# Tuning a minibinder against a bacterial nucleoside 2-deoxyribosyltransferase

The binder covered a largely helical surface of this bacterial nucleoside 2-deoxyribosyltransferase. A loop bearing a tryptophan and an aspartate lay near the middle, with a methionine-bearing helix on one side and a stretch rich in leucine and isoleucine on the other.

Target sequence: MKRIYLASPLGFATSTMAFMGDLVAALEPIVAVENPWDKTEFSEAILACSTIDSYAERIAKLEAINFEIGRSNTEMIDRSDAVFAVLDGVDVDSGTAAEIGYAFGTGKKVYGIRTDFRLAGDNLGSTVNLQIEYFIHASGGRIVSTVDDLVECGRELSSSLA

Starting binder, 88 residues: GKKINLTKKQRKLLERFVKVLERYIEEDLPELPEAEMILFGFAMAISSMAARNPEVKEIYVRLMGEAGGSTKSMLEAAKKAAEEILSR

Predicted complex (target, then binder):
């Protein structure tokens, strides 16, 4: 079974948490999903820092945890066959953008989903940042607008020998 | 709602979150930079629990959606969400 890394800011927002659950449920029958938001060891580490009396020590430990989150995400991308990126928002999330760039630079195919069509007024054809669009296309992937189309990207990946 | 099936480890994690969130709310600490890291850690914990418990996701989405834009209101909503999850 092919493996994908889910690059998404979705864990922070109420409506986007629901959407993340829908994406994972739709994709799991077809591909193995690496979801960075599922790492409970980081939740435990962050909580442990809150009991440290020294502010300087708390901040130093939180910085170390953030570095380990970054390393963990990098390792998940490295072991994945492709990256599936959520592009919703006024701008693409900076963490997601960085992960797309890394994935492209290390030879991973990148697919994007953008469901955000309800921007103000005459921006119905809104584009994402030009560099992100380039990386997705040049990797051999594409941007789709529905979950069903993203599932089809997963089927294409699963039928690939590469 | 329906009963939520958390592991003993997951339940302990939420109980720890309730204690920490309560401290930040009662001691008026929402302006400390690490308050946002607490909310980040809480979101990760919820995401991990939601895989087998869709009610966890539904409670989080509802209560965090009612929160105002301030860090304090988000801490308060997170505490309420954790408490409701634990009560089921």
């Amino acid at each position: 079974m092919k493996r994908i890394y889910l690059a998404s800011p979705l864990g922070f927002a109420t409506s986007t948490m629901a959407f993340m659950g829908d994406l994972v449920a739709a994709l799991e029958p077809i591909v193995a999903v690496e979801n960075p938001w599922d790492k409970t060891e980081f939740s435990e580490a962050i909580l442990a820092c809150s009991t440290i009396d020294s502010y300087a020590e708390r901040i130093a430990k939180l910085e170390a945890i953030n570095f380990e989150i970054g390393r963990s995400n990098t390792e998940m991308i490295d072991r994945s066959d492709a990256v599936f990126a959520v592009l919703d928002g006024v701008d693409v999330d900076s963490g997601t953008a960085a992960e797309i760039g890394y994935a492209f630079g290390t030879g991973k195919k990148v697919y994007g989903i953008r469901t955000d069509f309800r921007l103000a007024g005459d921006n119905l054809g809104s584009t994402v940042n030009l560099q992100i669009e380039y990386f997705i296309h040049a990797s051999g992937g594409r941007i789709v607008s529905t979950v069903d189309d993203l599932v089809e990207c997963g089927r294409e990946l699963s039928s690939s020998l590469a | 709602g329906k009963k939520i099936n958390l592991t003993k480890k997951q339940r302990k994690l939420l109980e720890r979150f309730v204690k920490v969130l309560e401290r930040y709310i009662e001691e008026d600490l929402p302006e400390l930079p690490e308050a946002e890291m607490i909310l980040f850690g809480f979101a990760m914990a919820i995401s991990s629990m939601a895989a087998r418990n869709p009610e966890v996701k539904e409670i989080y989405v509802r209560l965090m959606g009612e929160a105002g834009g301030s860090t304090k209101s988000m801490l308060e909503a997170a505490k309420k969400a954790a408490e409701e999850i634990l009560s089921r």

All structures and effects on binding described here came from computer prediction, not laboratory measurement. Each round changed the working design, meaning the best binder up to that point.

## Contacts across the three binder helices

Round 1 tested p.Lys9Val/p.Tyr60Phe, and the predicted verdict was an impaired binder. Binder Lys9, in helix 1, had grazed target Glu44, while binder Tyr60, in helix 3, had rested on target Met17. The changes removed a positive charge and a hydroxyl. Either might have mattered, but the variant had no reliable placement to inspect.

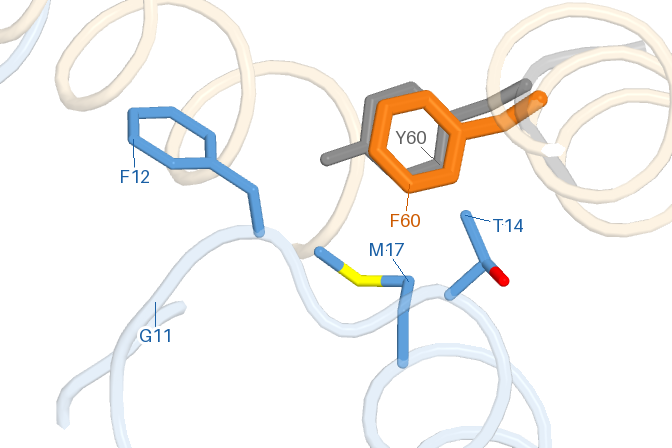
The p.Tyr60Phe change near target Phe12, Thr14 and Met17, with the old side chain gray, the new one orange and target residues blue. The close-ups each come from a single predicted structure, whose polar contacts are dashed; the discussion ignores those that don't recur across predictions.

In round 2, the binder was changed by p.Arg16Trp/p.Val20Ser/p.Met44Asp, and severe impairment was predicted. Binder Arg16 and Val20 had covered target Leu47, and binder Met44, in helix 2, had lain against target Trp37, Lys39 and Phe42. No credible complex emerged. Burying aspartate against aromatic rings is generally costly, although that change was not tested alone.

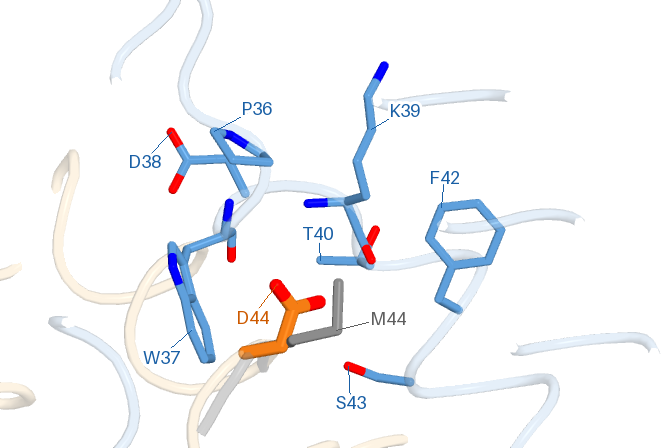
The p.Met44Asp change, laid onto the earlier design's pose, near target Trp37, Lys39 and Phe42.

Once p.Phe17Met/p.Ser48Tyr was made in round 3, the binder was expected to grip more loosely than the working design. Binder Phe17 had contacted target Ser43 and Leu47, and binder Ser48 had touched target Asp38. The variant's position was uncertain, leaving a lost ring and a crowded loop as possible causes.

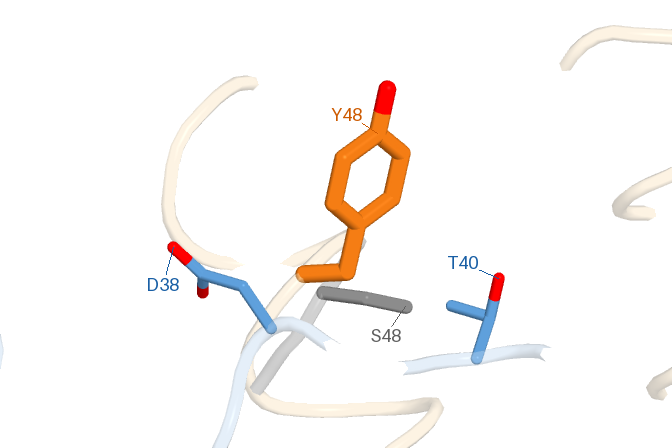
The p.Ser48Tyr change beside target Asp38 and Thr40.

In round 4's p.Lys57Leu variant, predicted recognition of the target improved. Binder Lys57, in helix 3, had leaned on target Ala18, whereas leucine settled against target Met17. An uncharged, branched side chain probably suited this greasy patch better. The change entered the working design.

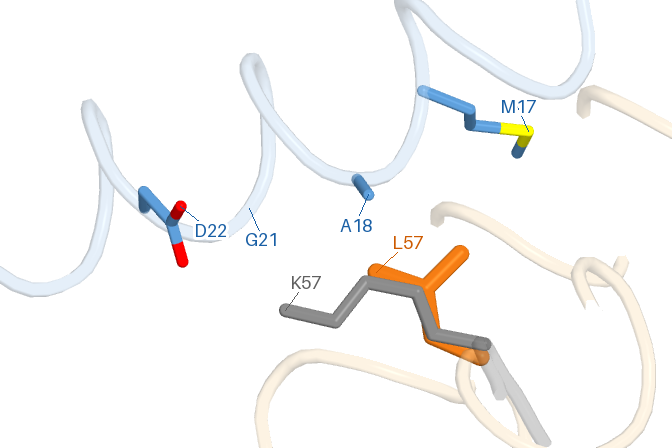
The p.Lys57Leu change near target Met17 and Ala18.

Modelling placed round 5's p.Leu13Asn far below the working design. Binder Leu13, in helix 1, had packed against target Ser43 and Glu44, and with asparagine no dependable pose remained. Although those partners are polar, leucine may have been useful for covering their carbon atoms or stabilizing its own helix.

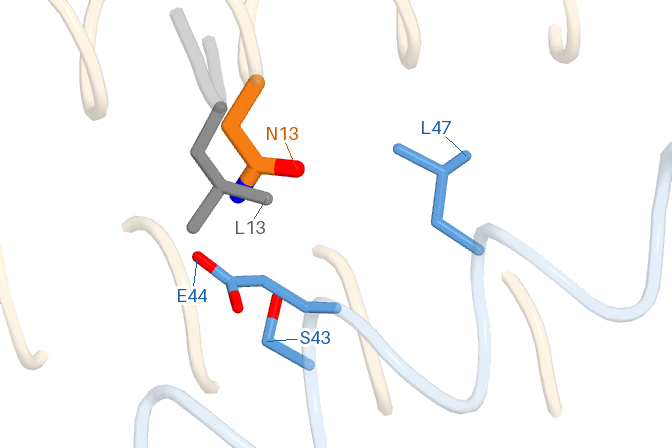
The p.Leu13Asn change near target Ser43, Glu44 and Leu47.

## The surface around target Trp37 and Ser43

For round 6's p.Gly41Ser/p.Ala43Leu/p.Ile46Tyr, the computed verdict was a badly impaired binder. In binder helix 2, the Gly41 backbone had hydrogen-bonded to target Ser43, Ala43 had brushed target Gly11 and Met17, and Ile46 had rested on that same methionine. Every replacement added bulk, so crowding was plausible, but the variant could not be placed with confidence.

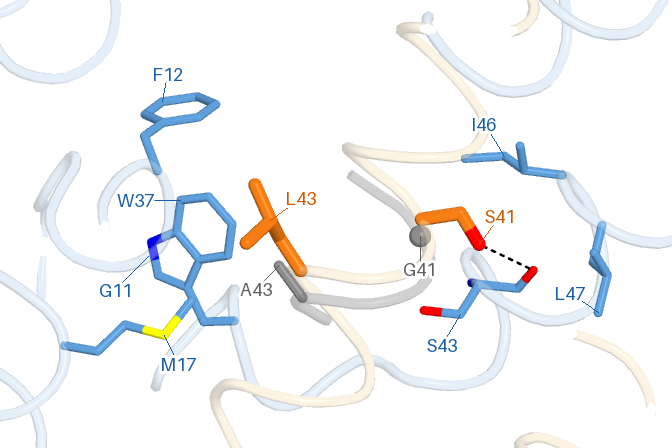
The p.Gly41Ser/p.Ala43Leu changes near target Gly11, Met17, Trp37 and Ser43.

Round 7 brought p.Phe17His/p.Phe40Leu/p.Ile46Met, and predicted binding suffered. Binder His17 kept target Leu47 and hydrogen-bonded to target Ser43. Binder Phe40 had spanned target Phe12, Trp37, Ile46 and Ile69, but leucine reached only the aromatics. Binder Met46 lost hold of target Met17. Elsewhere, binder Leu13 gained target Thr40, and binder Ala45 lost its backbone bond to target Ser43. The lost packing may have outweighed the gains.

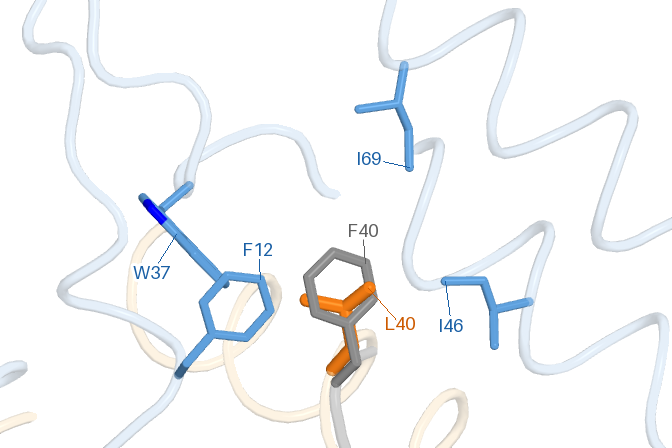
The p.Phe40Leu change among target Phe12, Trp37, Ile46 and Ile69.

With p.Leu13Glu in round 8, the modelled grip became much looser. Binder Leu13's packing on target Ser43 and Glu44 gave way to an unresolved complex. Repulsion from that glutamate could have contributed, but neutral asparagine had also fared badly, which suggested that losing leucine was the shared problem.

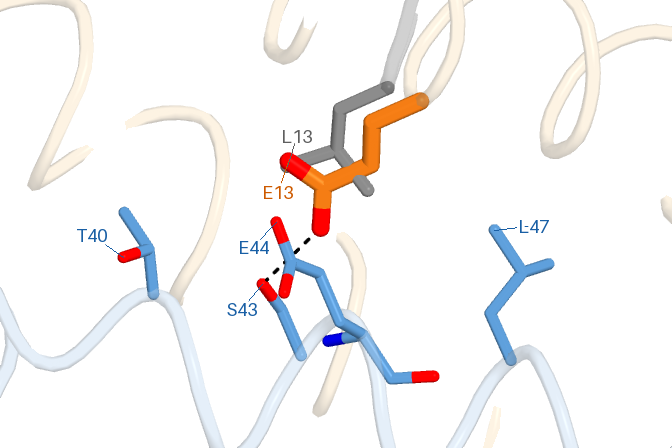
The p.Leu13Glu change near target Ser43 and Glu44.

In round 9, p.Phe17Met alone gave poorer predicted recognition. Methionine kept binder Phe17's contact with target Leu47 but missed target Ser43, while binder Tyr60 picked up target Thr14. A flexible chain perhaps filled this space less well than a broad, rigid ring.

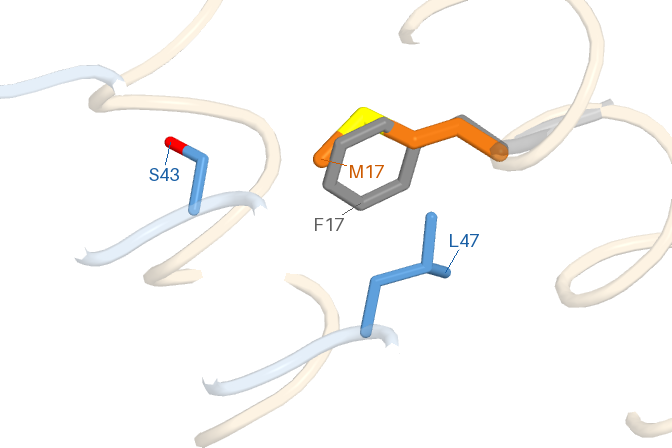
The p.Phe17Met change beside target Ser43 and Leu47.

The prediction put round 10's p.Phe17Leu/p.Ser47Gln/p.Gly65Arg far beneath the working design. Binder Ser47 had nestled against target Trp37 and hydrogen-bonded to target Asp38, and binder Gly65 had skimmed target Thr14. Both small residues grew while binder position 17 lost its ring. With no trustworthy pose, these effects could not be separated.

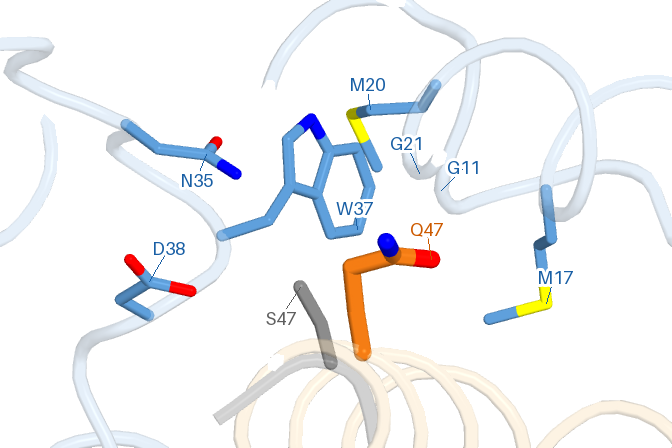
The p.Ser47Gln change near target Met17, Trp37 and Asp38.

## The flanking helices and the hydrophobic patch between them

Round 11 tried p.Val61Phe, with an impaired binder as the predicted verdict. Binder Val61, in helix 3, had touched target Thr14, and phenylalanine extended to target Met17 and Ala18 as well. The contacts did not explain the decline, a reminder that touching more need not mean fitting better.

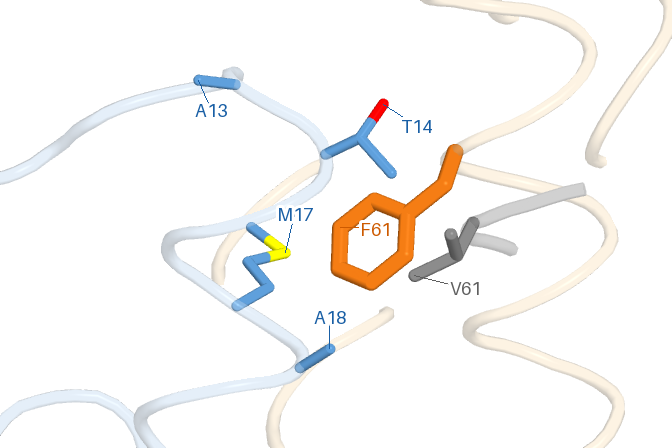
The p.Val61Phe change near target Thr14, Met17 and Ala18.

The binder received p.Tyr24Leu/p.Phe40Trp in round 12, and a large computed impairment followed. Binder Tyr24's faint contact with target Ser50 disappeared. Binder Trp40 kept target Phe12 and Trp37 but lost target Ile46 and Ile69, just as leucine had. This hinted that phenylalanine's shape suited the site, although neither replacement was tested alone.

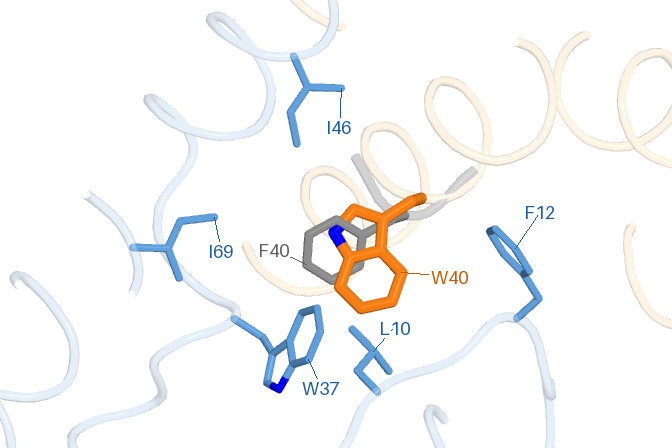
The p.Phe40Trp change among target Phe12, Trp37, Ile46 and Ile69.

After p.Arg16Ala/p.Gly41Ala in round 13, the binder was expected to grip more tightly. Binder Ala16 only grazed target Leu47, on which arginine had packed. Binder Ala41 preserved the backbone bond to target Ser43 and added packing on target Ser43 and Ile46. Its methyl group may have filled a gap and steadied the helix, but credit belonged to the pair, and both were kept.

Around them, binder Tyr24 settled on target Ser50, binder Tyr60 reached target Thr14, and binder Ser48 hydrogen-bonded to target Thr40. Meanwhile, binder Phe17, Val20 and Phe40 released target Ser43, Ser50 and Ile69, respectively.

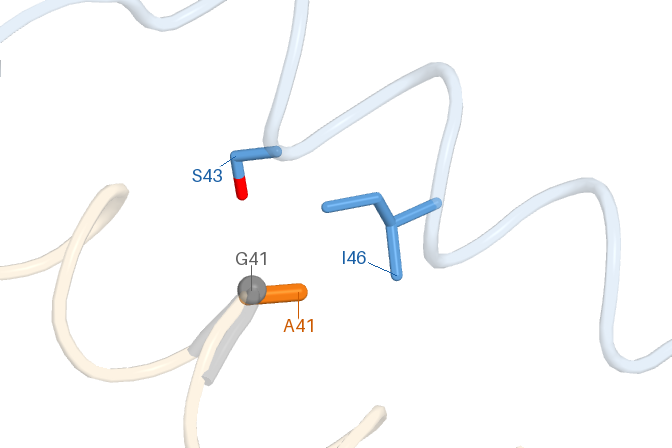
The p.Gly41Ala change beside target Ser43 and Ile46.

## From target Leu47 to Arg58 and Asn66

Round 14's p.Glu34Asp variant showed poorer predicted recognition. Like binder Glu34 in helix 2, aspartate formed a salt bridge with target Arg58, and it also packed against that residue. Binder Ser48 lost its bond to target Thr40. The shorter side chain may have shifted the binder, but the contacts offered no clear explanation.

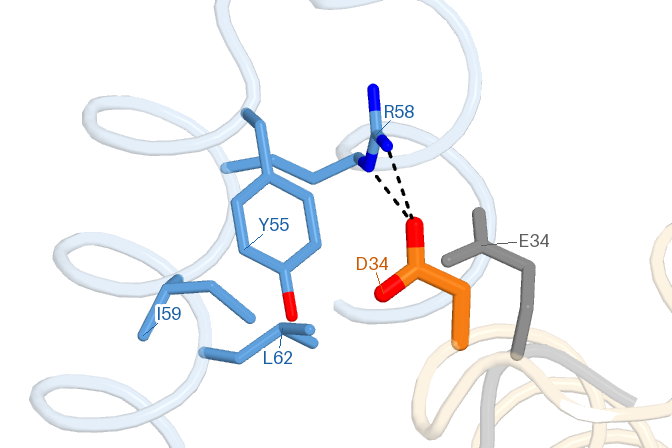
The p.Glu34Asp change near target Tyr55, Arg58 and Leu62.

In round 15, modelling set p.Phe17Tyr/p.Ile38Leu about level with the working design. Binder Tyr17 retained target Leu47 and hydrogen-bonded to the side chain and backbone of target Ser43. Binder Leu38 made looser contact with target Leu47 than isoleucine had, and binder Ser47 lost a bond to the backbone of target Trp37. Gains and losses may have cancelled, and neither change was adopted from this round.

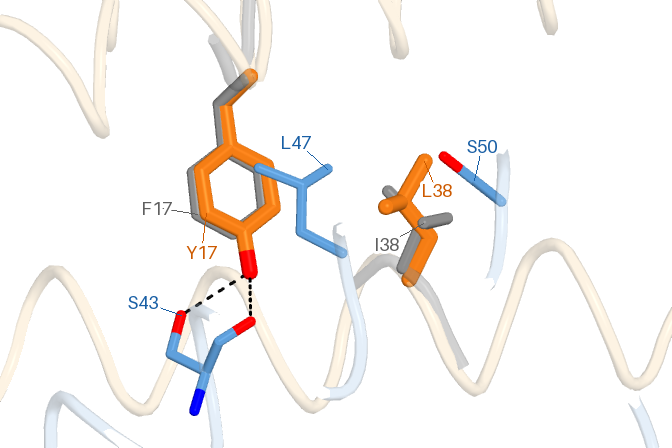
The p.Phe17Tyr/p.Ile38Leu changes near target Ser43, Leu47 and Ser50.

For round 16's p.Met37Arg/p.Ile38Leu/p.Ala45Leu, the predicted verdict was an improved binder. Binder Met37 had packed on target Ile46 and Leu62. Arginine kept the isoleucine, gave up the leucine and hydrogen-bonded to target Asn66, plausibly because it pairs a greasy stem with a polar tip. Binder Leu38 only brushed target Leu47, and binder Leu45 skimmed target Thr40 as well as alanine's partner, target Ser43. Binder Ser47 and Ser48 lost their bonds to the target's Trp37 backbone and Thr40, respectively. All three changes were kept, with their separate contributions unknown.

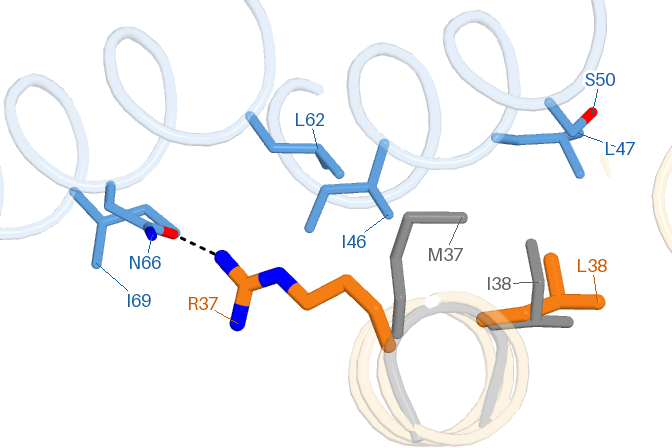
The p.Met37Arg/p.Ile38Leu changes near target Ile46, Leu47, Leu62 and Asn66.

## What this target asks of a binder

The best design carried p.Arg16Ala/p.Met37Arg/p.Ile38Leu/p.Gly41Ala/p.Ala45Leu/p.Lys57Leu. It was predicted to bind far better than the starting design, through a confidently modelled interface.

Final sequence: GKKINLTKKQRKLLEAFVKVLERYIEEDLPELPEAERLLFAFAMLISSMAARNPEVLEIYVRLMGEAGGSTKSMLEAAKKAAEEILSR

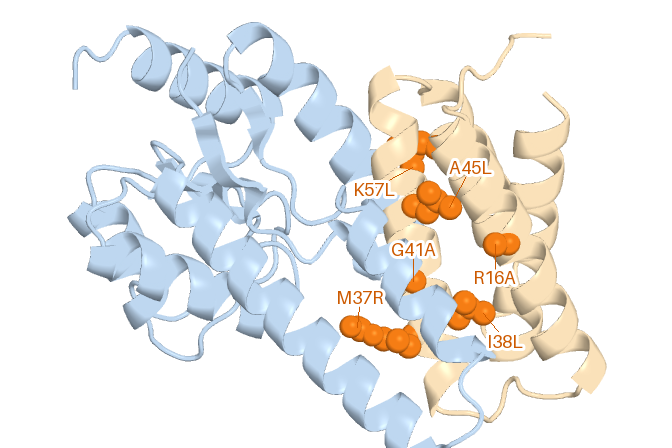
The whole final complex, with the target pale blue, the binder pale orange and side chains that differ from the start as orange spheres.

The predictions favored a hydrophobic center on binder helix 2: Phe40 against target Phe12, Trp37 and Ile46, and Met44 against target Trp37, Lys39 and Phe42. Small residues accompanied them, with binder Ala41 at target Ser43 and binder Ser47 and Ser48 at target Asp38. Toward the edge, they favored binder Glu34 opposite target Arg58 and, as part of a combination, binder Arg37 reaching target Asn66.

On the flanks, the predictions favored binder Leu13 beside target Glu44, an aromatic ring at binder position 17 over target Leu47, and binder Leu57 on target Met17. Binder Val20 also covered target Leu47, while binder Ile46, Tyr60 and Met64 covered the patch formed by target Thr14 and Met17. Binder Lys9 made a salt bridge to target Glu44, and binder Arg23 and Tyr24 held target Ser50.

Single changes argued against asparagine or glutamate at binder position 13, methionine at 17, aspartate at 34 and phenylalanine at 61. With less certainty, combined changes cautioned against resizing binder Phe40, charging binder position 44, or adding bulk at binder positions 43 and 46 to 48.